# Side-chain swaps in a minibinder against a bacterial nucleotidyltransferase domain protein

A loop proline, followed directly by a tyrosine and a phenylalanine, lay at the heart of the site on the target, a bacterial nucleotidyltransferase domain-containing protein. The starting design, a 93-residue minibinder, met this loop mainly with its first and third helices. All structures and binding effects here were computed rather than measured, and may be mistaken.

Target sequence: MYGLLDKDLEYILKGLSKFLQIEKALIFGSRAIGNYKKGSDIDLTIVGSEINDNILRELYDYLNEVCPIPYFFDLLHYENISNEKLKKHIDDYGKIIYNR

Starting design: PSFGEKILKYLKYALNRVREIRELYPDDEELLKMYEKLVENIKKRIEEVEKLLGKLSDKELEKIKSENRAEMKKFMEKVREYNLELQEKEKKQ

Predicted complex (target, then binder):
């Protein structure tokens, strides 16, 4: 699903679960719609009013540098998105992969 | 830590990550060759940064990181393609 193996998702969820401040996470973009290229990054947004820059940096570093899955990630904090079209896309087509 | 030290840490993590991906995901002969070349290249980058720590400019360090990421991306794309194909074949058995 989303071009991910079950073990890929397990590693992503492990990283998300390290931070109590992350309430929810969604895949969006081409992978959520199903028209992705196999080489495309994973578009991920995390939800939580208590998520700060340090949490974003730590999760980004884990996902893109440490996590032993063959993907790179674009990471957004949902509450900080200023582009209303992007926010609506996430609301309409985003796929929840994690609920705390 | 200095920018050089941050890039060195990044490269060491990248080497470990590539090794772990190889351990966790099935490969074929082409992927094994890509893996071996990538590991060799990351090791060379680590040696260069260690030897020249404090002497490389931020621009040179950023170039090293960018080249390493691009090579890792090519390897990772091939791993994904191969393993998704294997998953599809296993479902049809």
């Amino acid at each position: 699903m989303y071009g991910l193996l079950d073990k890929d998702l397990e590693y992503i969820l492990k990283g998300l679960s390290k931070f109590l401040q992350i309430e929810k996470a969604l895949i969006f973009g081409s992978r959520a719609i199903g028209n992705y290229k196999k080489g495309s990054d994973i578009d991920l947004t995390i939800v939580g009013s208590e998520i700060n820059d340090n949490i974003l940096r730590e999760l980004y570093d884990y996902l893109n540098e440490v996590c032993p899955i063959p993907y790179f990630f674009d990471l957004l904090h949902y509450e900080n998105i200023s582009n209303e079209k992007l926010k609506k896309h996430i609301d309409d087509y985003g796929k929840i992969i994690y609920n705390r | 830590p200095s920018f050089g030290e941050k890039i060195l840490k990044y490269l060491k993590y990248a080497l470990n990550r590539v090794r772990e991906i190889r351990e966790l995901y099935p490969d074929d002969e082409e992927l094994l060759k890509m893996y071996e070349k990538l590991v060799e290249n990351i090791k060379k980058r680590i040696e260069e940064v260690e030897k020249l720590l404090g002497k490389l400019s931020d621009k040179e360090l950023e170039k090293i990181k960018s080249e390493n990421r691009a090579e890792m991306k090519k390897f990772m794309e091939k791993v994904r393609e191969y393993n998704l194909e294997l998953q599809e074949k296993e479902k049809k058995q």

## Round 1: R80→W

Predicted affinity decreased with R80→W in binder helix 3. The arginine had hydrogen-bonded to the backbone of target K38, G39 and P70, despite lying near the like charge of target R31. The variant could not be placed reliably, but a bulky indole was probably a poor substitute for that flexible hydrogen-bond donor.

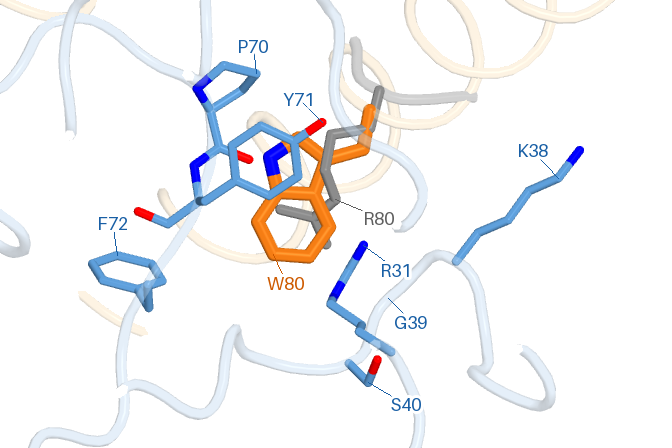
R80→W overlaid on the earlier pose, with the old side chain gray, the new one orange and target residues including R31, K38 and P70 blue. In every panel, a dashed line is a polar contact in that particular model; the text goes by what most predictions agree on, which may be fewer bonds.

## Round 2: Y10→K/M76→F/E77→S

Together, Y10→K/M76→F/E77→S were expected to reduce affinity. In helix 1, Y10 had rested against target E65; in helix 3, M76 had covered target P70 and F72, and E77 had touched target G39. No dependable complex emerged, and the loss could not be assigned to one swap.

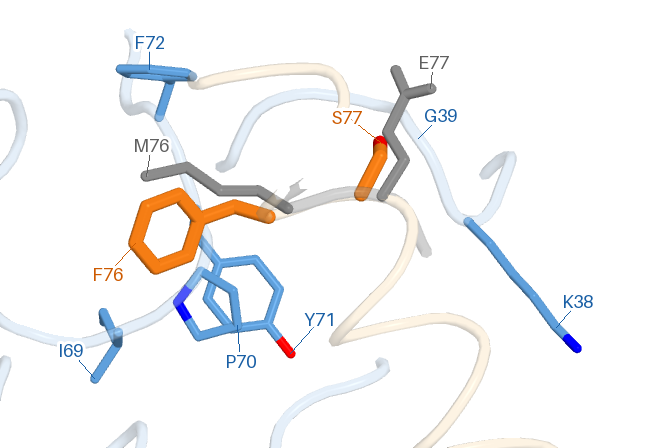
M76→F and E77→S on the earlier pose, beside target G39, P70 and F72.

## Round 3: M76→F

On its own, M76→F increased predicted affinity, and this variant became the running best. Phenylalanine kept the methionine's contacts with target P70 and F72 and added Y71, plausibly because a flat ring fitted well against proline and aromatic neighbors. The previous loss therefore pointed to Y10→K, E77→S or both.

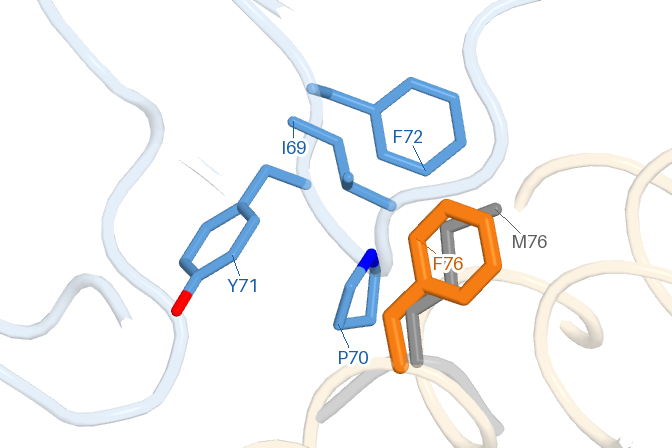
M76→F with target I69, P70, Y71 and F72.

## Round 4: F76→I/E77→L/R80→P

Predicted affinity decreased sharply with F76→I/E77→L/R80→P. These swaps removed the ring lying on target P70, Y71 and F72, the glutamate beside target G39, and the arginine bonded to the target backbone. Proline may also have distorted helix 3, although the uncertain placement left the cause open.

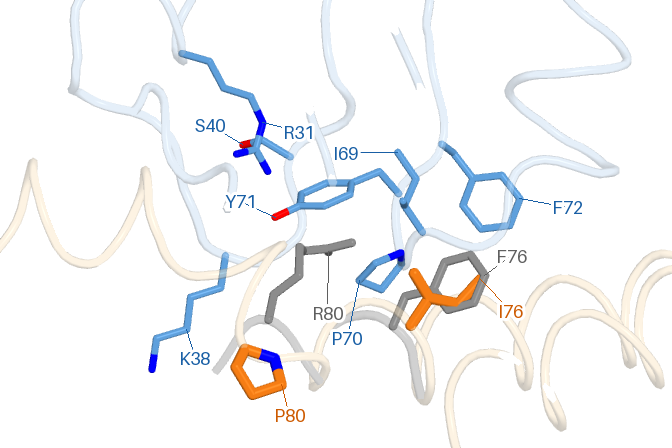
R80→P and F76→I on the earlier pose, near target R31, P70 and F72.

## Round 5: F76→L

The single swap F76→L was expected to reduce affinity greatly. Leucine preserved hydrophobicity, yet no convincing binding arrangement remained. Its short, branched side chain perhaps could not span target P70 and F72 as both phenylalanine and the flexible methionine had.

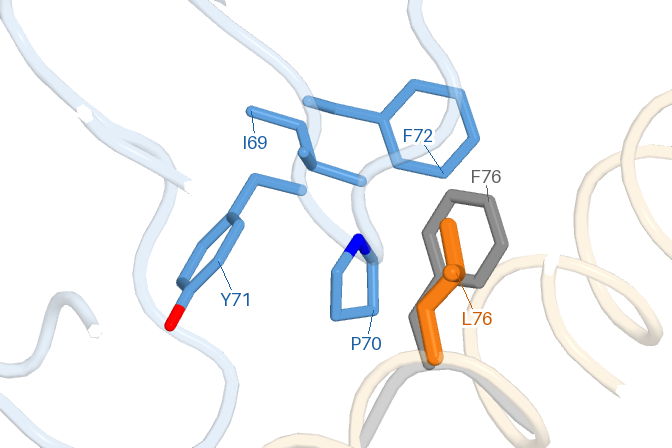
F76→L on the earlier pose, facing target P70, Y71 and F72.

## Round 6: R17→S/R80→Q/N83→D

A large decrease in predicted affinity followed R17→S/R80→Q/N83→D. From helix 1, R17 had hydrogen-bonded to the backbone of target L63, N64, C67, I69 and Y71, a network presumably beyond serine's reach. However, R80 had also bonded to the target backbone, and binder N83 had touched target L5. The new contacts were uncertain, and the effects could not be separated.

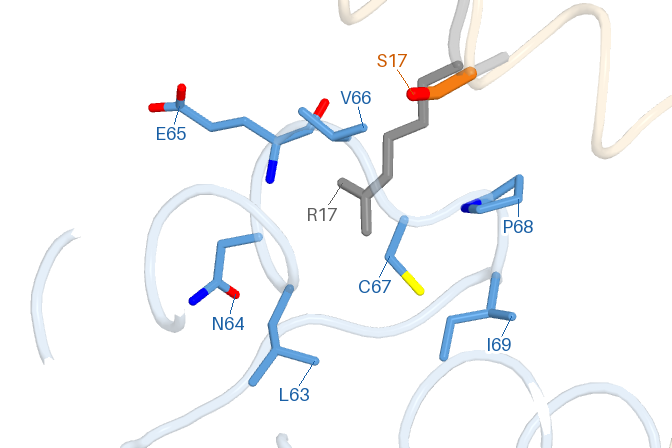
R17→S on the earlier pose, with target L63 through I69.

## Round 7: E77→H

With E77→H, predicted affinity decreased steeply. The glutamate had lain against target G39, and the variant had no trustworthy placement. An acid may have suited this loop because of the adjacent target K38, but the modest original contact did not explain so large a loss.

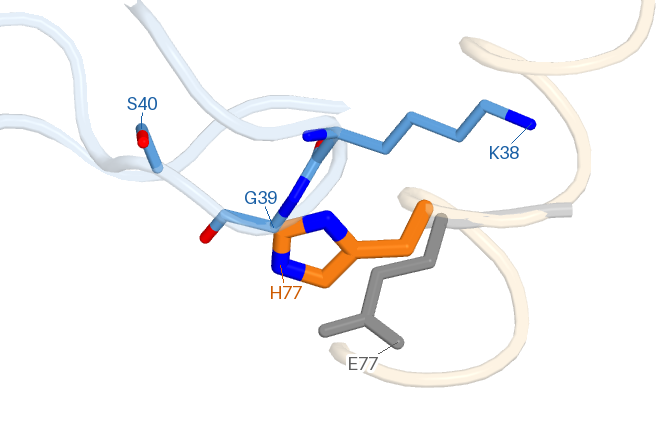
E77→H on the earlier pose, beside target K38, G39 and S40.

## Round 8: L84→R

Farther along helix 3, L84→R was expected to reduce affinity. The leucine had made no persistent contact with the target, and the variant's position was unresolved, so contacts offered no explanation. Repulsion from nearby target K38 was one possibility.

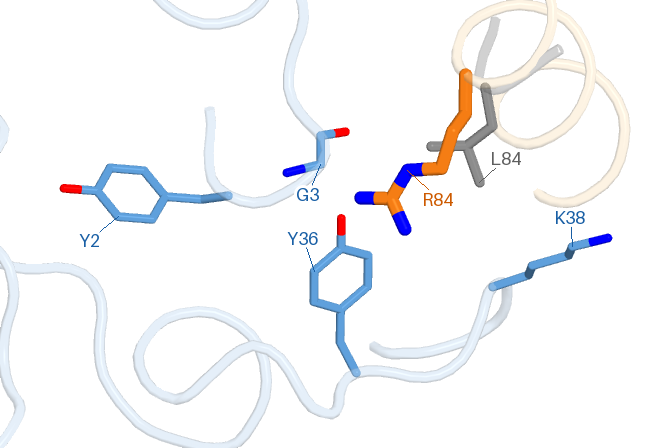
L84→R on the earlier pose, near target Y2, G3, Y36 and K38.

## Round 9: K9→T

Predicted affinity was essentially unchanged by K9→T in helix 1. Neither lysine nor threonine engaged the target consistently, in keeping with a position outside the interface. The swap was not carried forward.

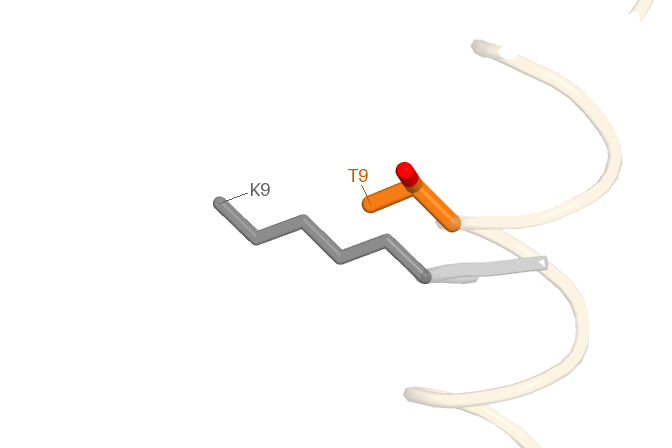
K9→T, with no target residue close enough to draw.

## Round 10: L84→H

The swap L84→H brought a large decrease in predicted affinity. There was no stable leucine contact to lose and no reliable complex to inspect. Since mostly neutral histidine also fared badly, charge alone seemed an insufficient explanation at this position; leucine's hydrophobicity or helical preference may have mattered.

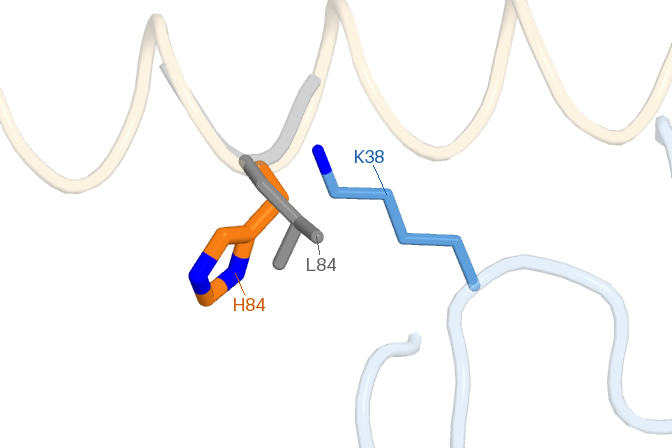
L84→H on the earlier pose, near target K38.

## Round 11: R80→L

R80→L was expected to reduce affinity substantially. Leucine removed the positive charge near target R31, but its side chain could not replace the hydrogen bonds to the backbone of target K38 and P70. As with tryptophan, the binding arrangement became uncertain, suggesting that this position needed a polar tip.

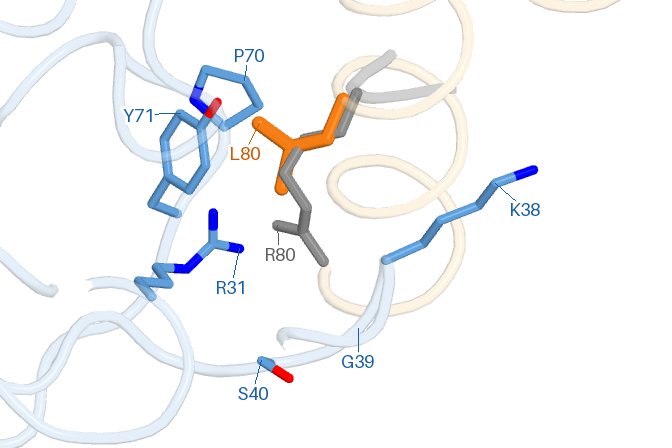
R80→L on the earlier pose, among target R31, K38, P70 and Y71.

## Round 12: D27→F/R80→Q/Q87→E

Predicted affinity increased greatly with D27→F/R80→Q/Q87→E, and all three swaps entered the running best. Q80 lost the arginine's bond to the backbone of target K38 but kept the one to P70, and it hydrogen-bonded to target R31, formerly a like-charged neighbor. Binder loop position 27 still had no lasting target contact, while E87 touched target L5 as the glutamine had. Elsewhere, binder E77 gained contact with target K38, and binder L84 with target G3.

Exchanging repulsion for a hydrogen bond was an attractive explanation. However, R80→Q was never tested alone, and it had also been part of the unfavorable combination in round 6.

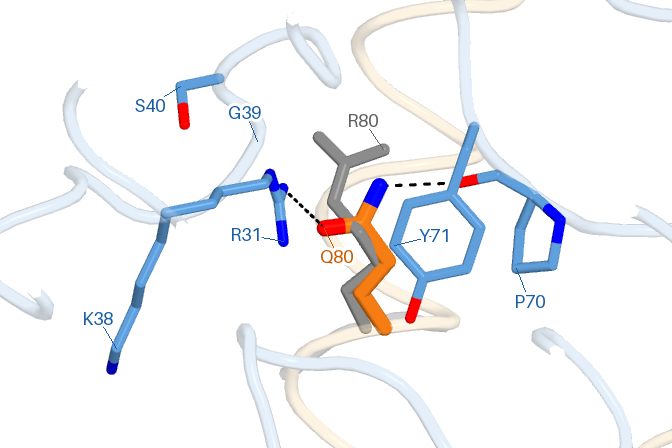
R80→Q with target R31, K38, P70 and Y71.

## Round 13: Y25→H/Q80→W/E85→V

The combination Y25→H/Q80→W/E85→V decreased predicted affinity. In the loop after helix 1, H25 retained the hydrogen bond to target D8 but lost the tyrosine's contacts with target L5 and I69. W80 gave up the bonds to target R31 and P70 for one to the backbone of target G3. Binder position 85 stayed out of steady contact.

Binder E87 gained a bond to the backbone of target D6, while binder E20, I21 and L84 lost touch with target P68, P70 and G3, respectively. This suggested a looser hold on the proline loop, though no single swap could be blamed.

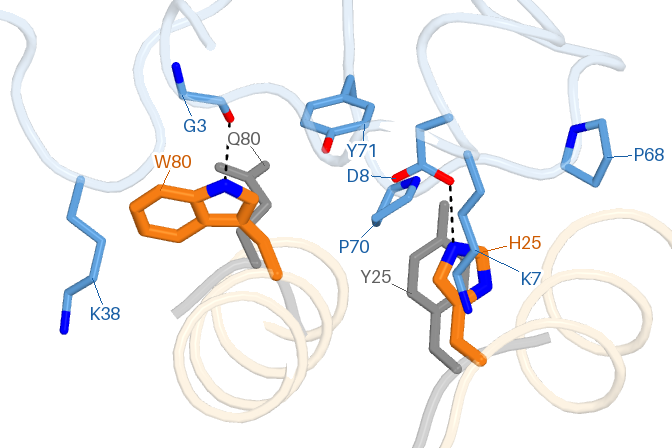
Y25→H and Q80→W with target G3, K7, D8, P70 and Y71.

## Round 14: V79→F

In helix 3, V79→F was expected to reduce affinity severely. Both side chains touched target P70, but binder Q80 no longer nestled against that proline, and binder E77 lost target K38. Binder K73 and Q80 gained hydrogen bonds to the backbone of target G39. The larger ring may have shifted the helix into a poorer fit.

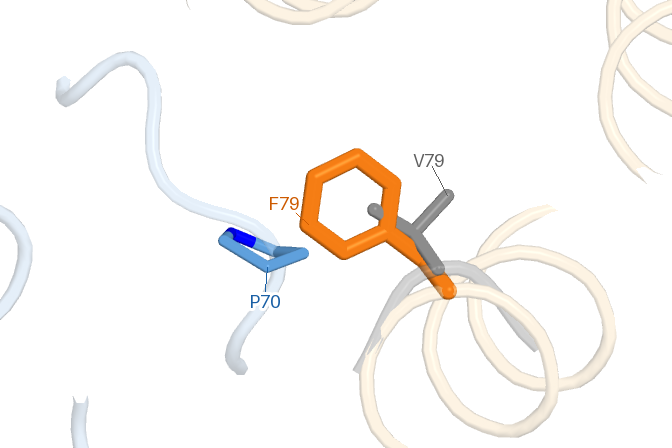
V79→F beside target P70.

## Round 15: Y13→L

Predicted affinity decreased sharply after Y13→L in helix 1. In the running best, the tyrosine had only grazed target E65, yet the variant could not be positioned with confidence. So faint a contact did not account for the result.

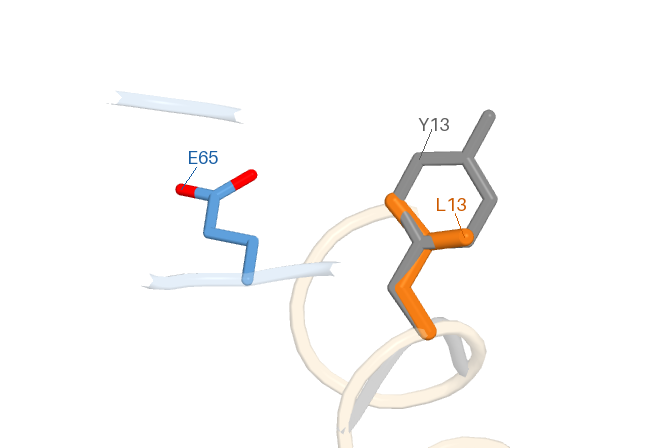
Y13→L on the earlier pose, near target E65.

## Round 16: L31→T

L31→T in helix 2 was expected to enhance affinity and joined the running best. Neither residue held a regular contact with the target, and the only interface change was that binder Q80 ceased to lean on target P70, while keeping its hydrogen bond. The contacts left the gain unexplained, although an adjustment between the binder's helices was conceivable.

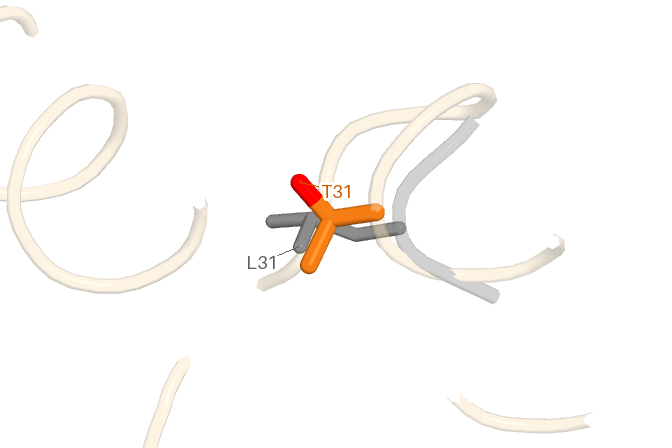
L31→T, with no target residue within drawing distance.

## Round 17: F76→V/E77→N/Q80→I

A steep decrease in predicted affinity accompanied F76→V/E77→N/Q80→I. Gone were the ring against target P70, Y71 and F72, the acid beside target K38, and the amide bonded to target R31. The new contacts were unreliable and no swap was isolated, but the result agreed with earlier single-swap losses at each position.

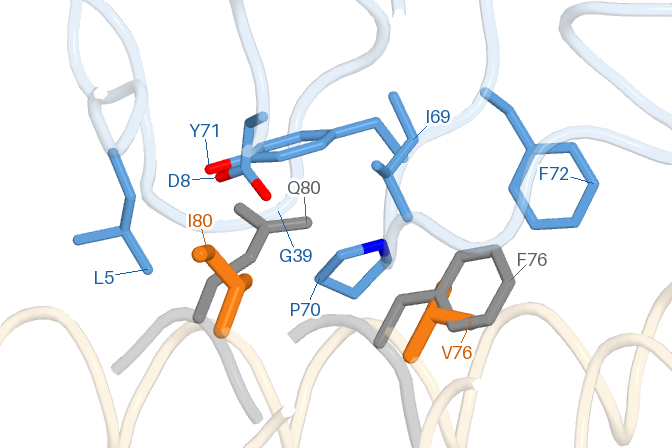
Q80→I and F76→V with target G39, P70, Y71 and F72.

## Round 18: Y25→K/R69→S/F76→I

Y25→K/R69→S/F76→I was expected to reduce affinity greatly. Y25 had hydrogen-bonded to target D8 and touched target K7, I69 and P70. In helix 3, R69 had formed a salt bridge with target D41 and, like F76, lain against target F72. No clear binding arrangement remained, possibly because several supports were removed at once.

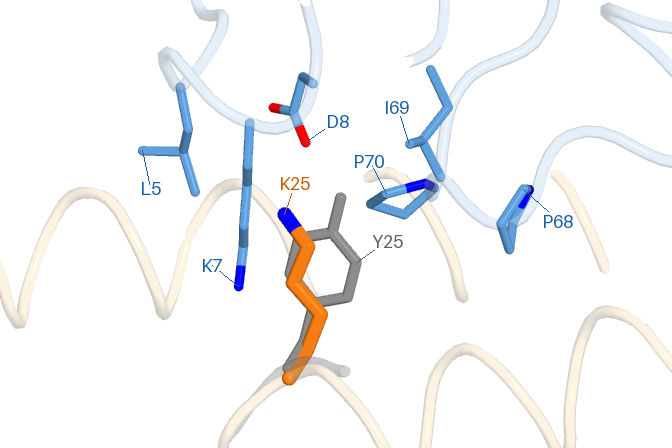
Y25→K on the earlier pose, near target K7, D8, I69 and P70.

## The resulting design

The best design overall came from round 16 and carried D27→F/L31→T/M76→F/R80→Q/Q87→E. Its predicted affinity was far above that of the start, and its interface was modelled with confidence.

Final sequence: PSFGEKILKYLKYALNRVREIRELYPFDEETLKMYEKLVENIKKRIEEVEKLLGKLSDKELEKIKSENRAEMKKFFEKVQEYNLELEEKEKKQ

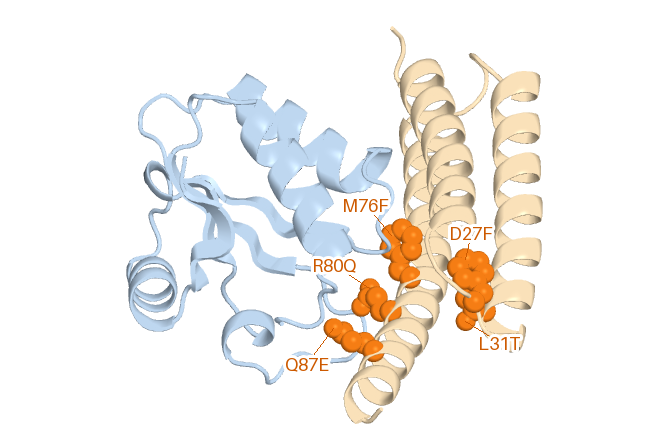
The whole final complex, with the target pale blue, the binder pale orange and side chains that differ from the start as orange spheres.

## What this target wants from a binder

The predictions favored close hydrophobic cover of the target loop from P68 to F72, supplied by binder I21, L24, M72, an aromatic F76 and a small V79. Polar groups surrounded this patch: binder R17 bonded to the target backbone, Y25 to target D8, and a neutral Q80 to target R31 and the backbone of P70. Basic binder residues R69 and K73 paired with target D41, while acidic E77 and E81 met target K38. Several of these roles rested on modelled contacts, without a single swap to test them.

The predictions disfavored branched aliphatic residues at binder position 76, histidine at 77, a large ring at 79 and hydrophobic residues at 80. They also favored keeping binder Y13 and L84 and placing threonine at 31, although these positions had little or no contact with the target.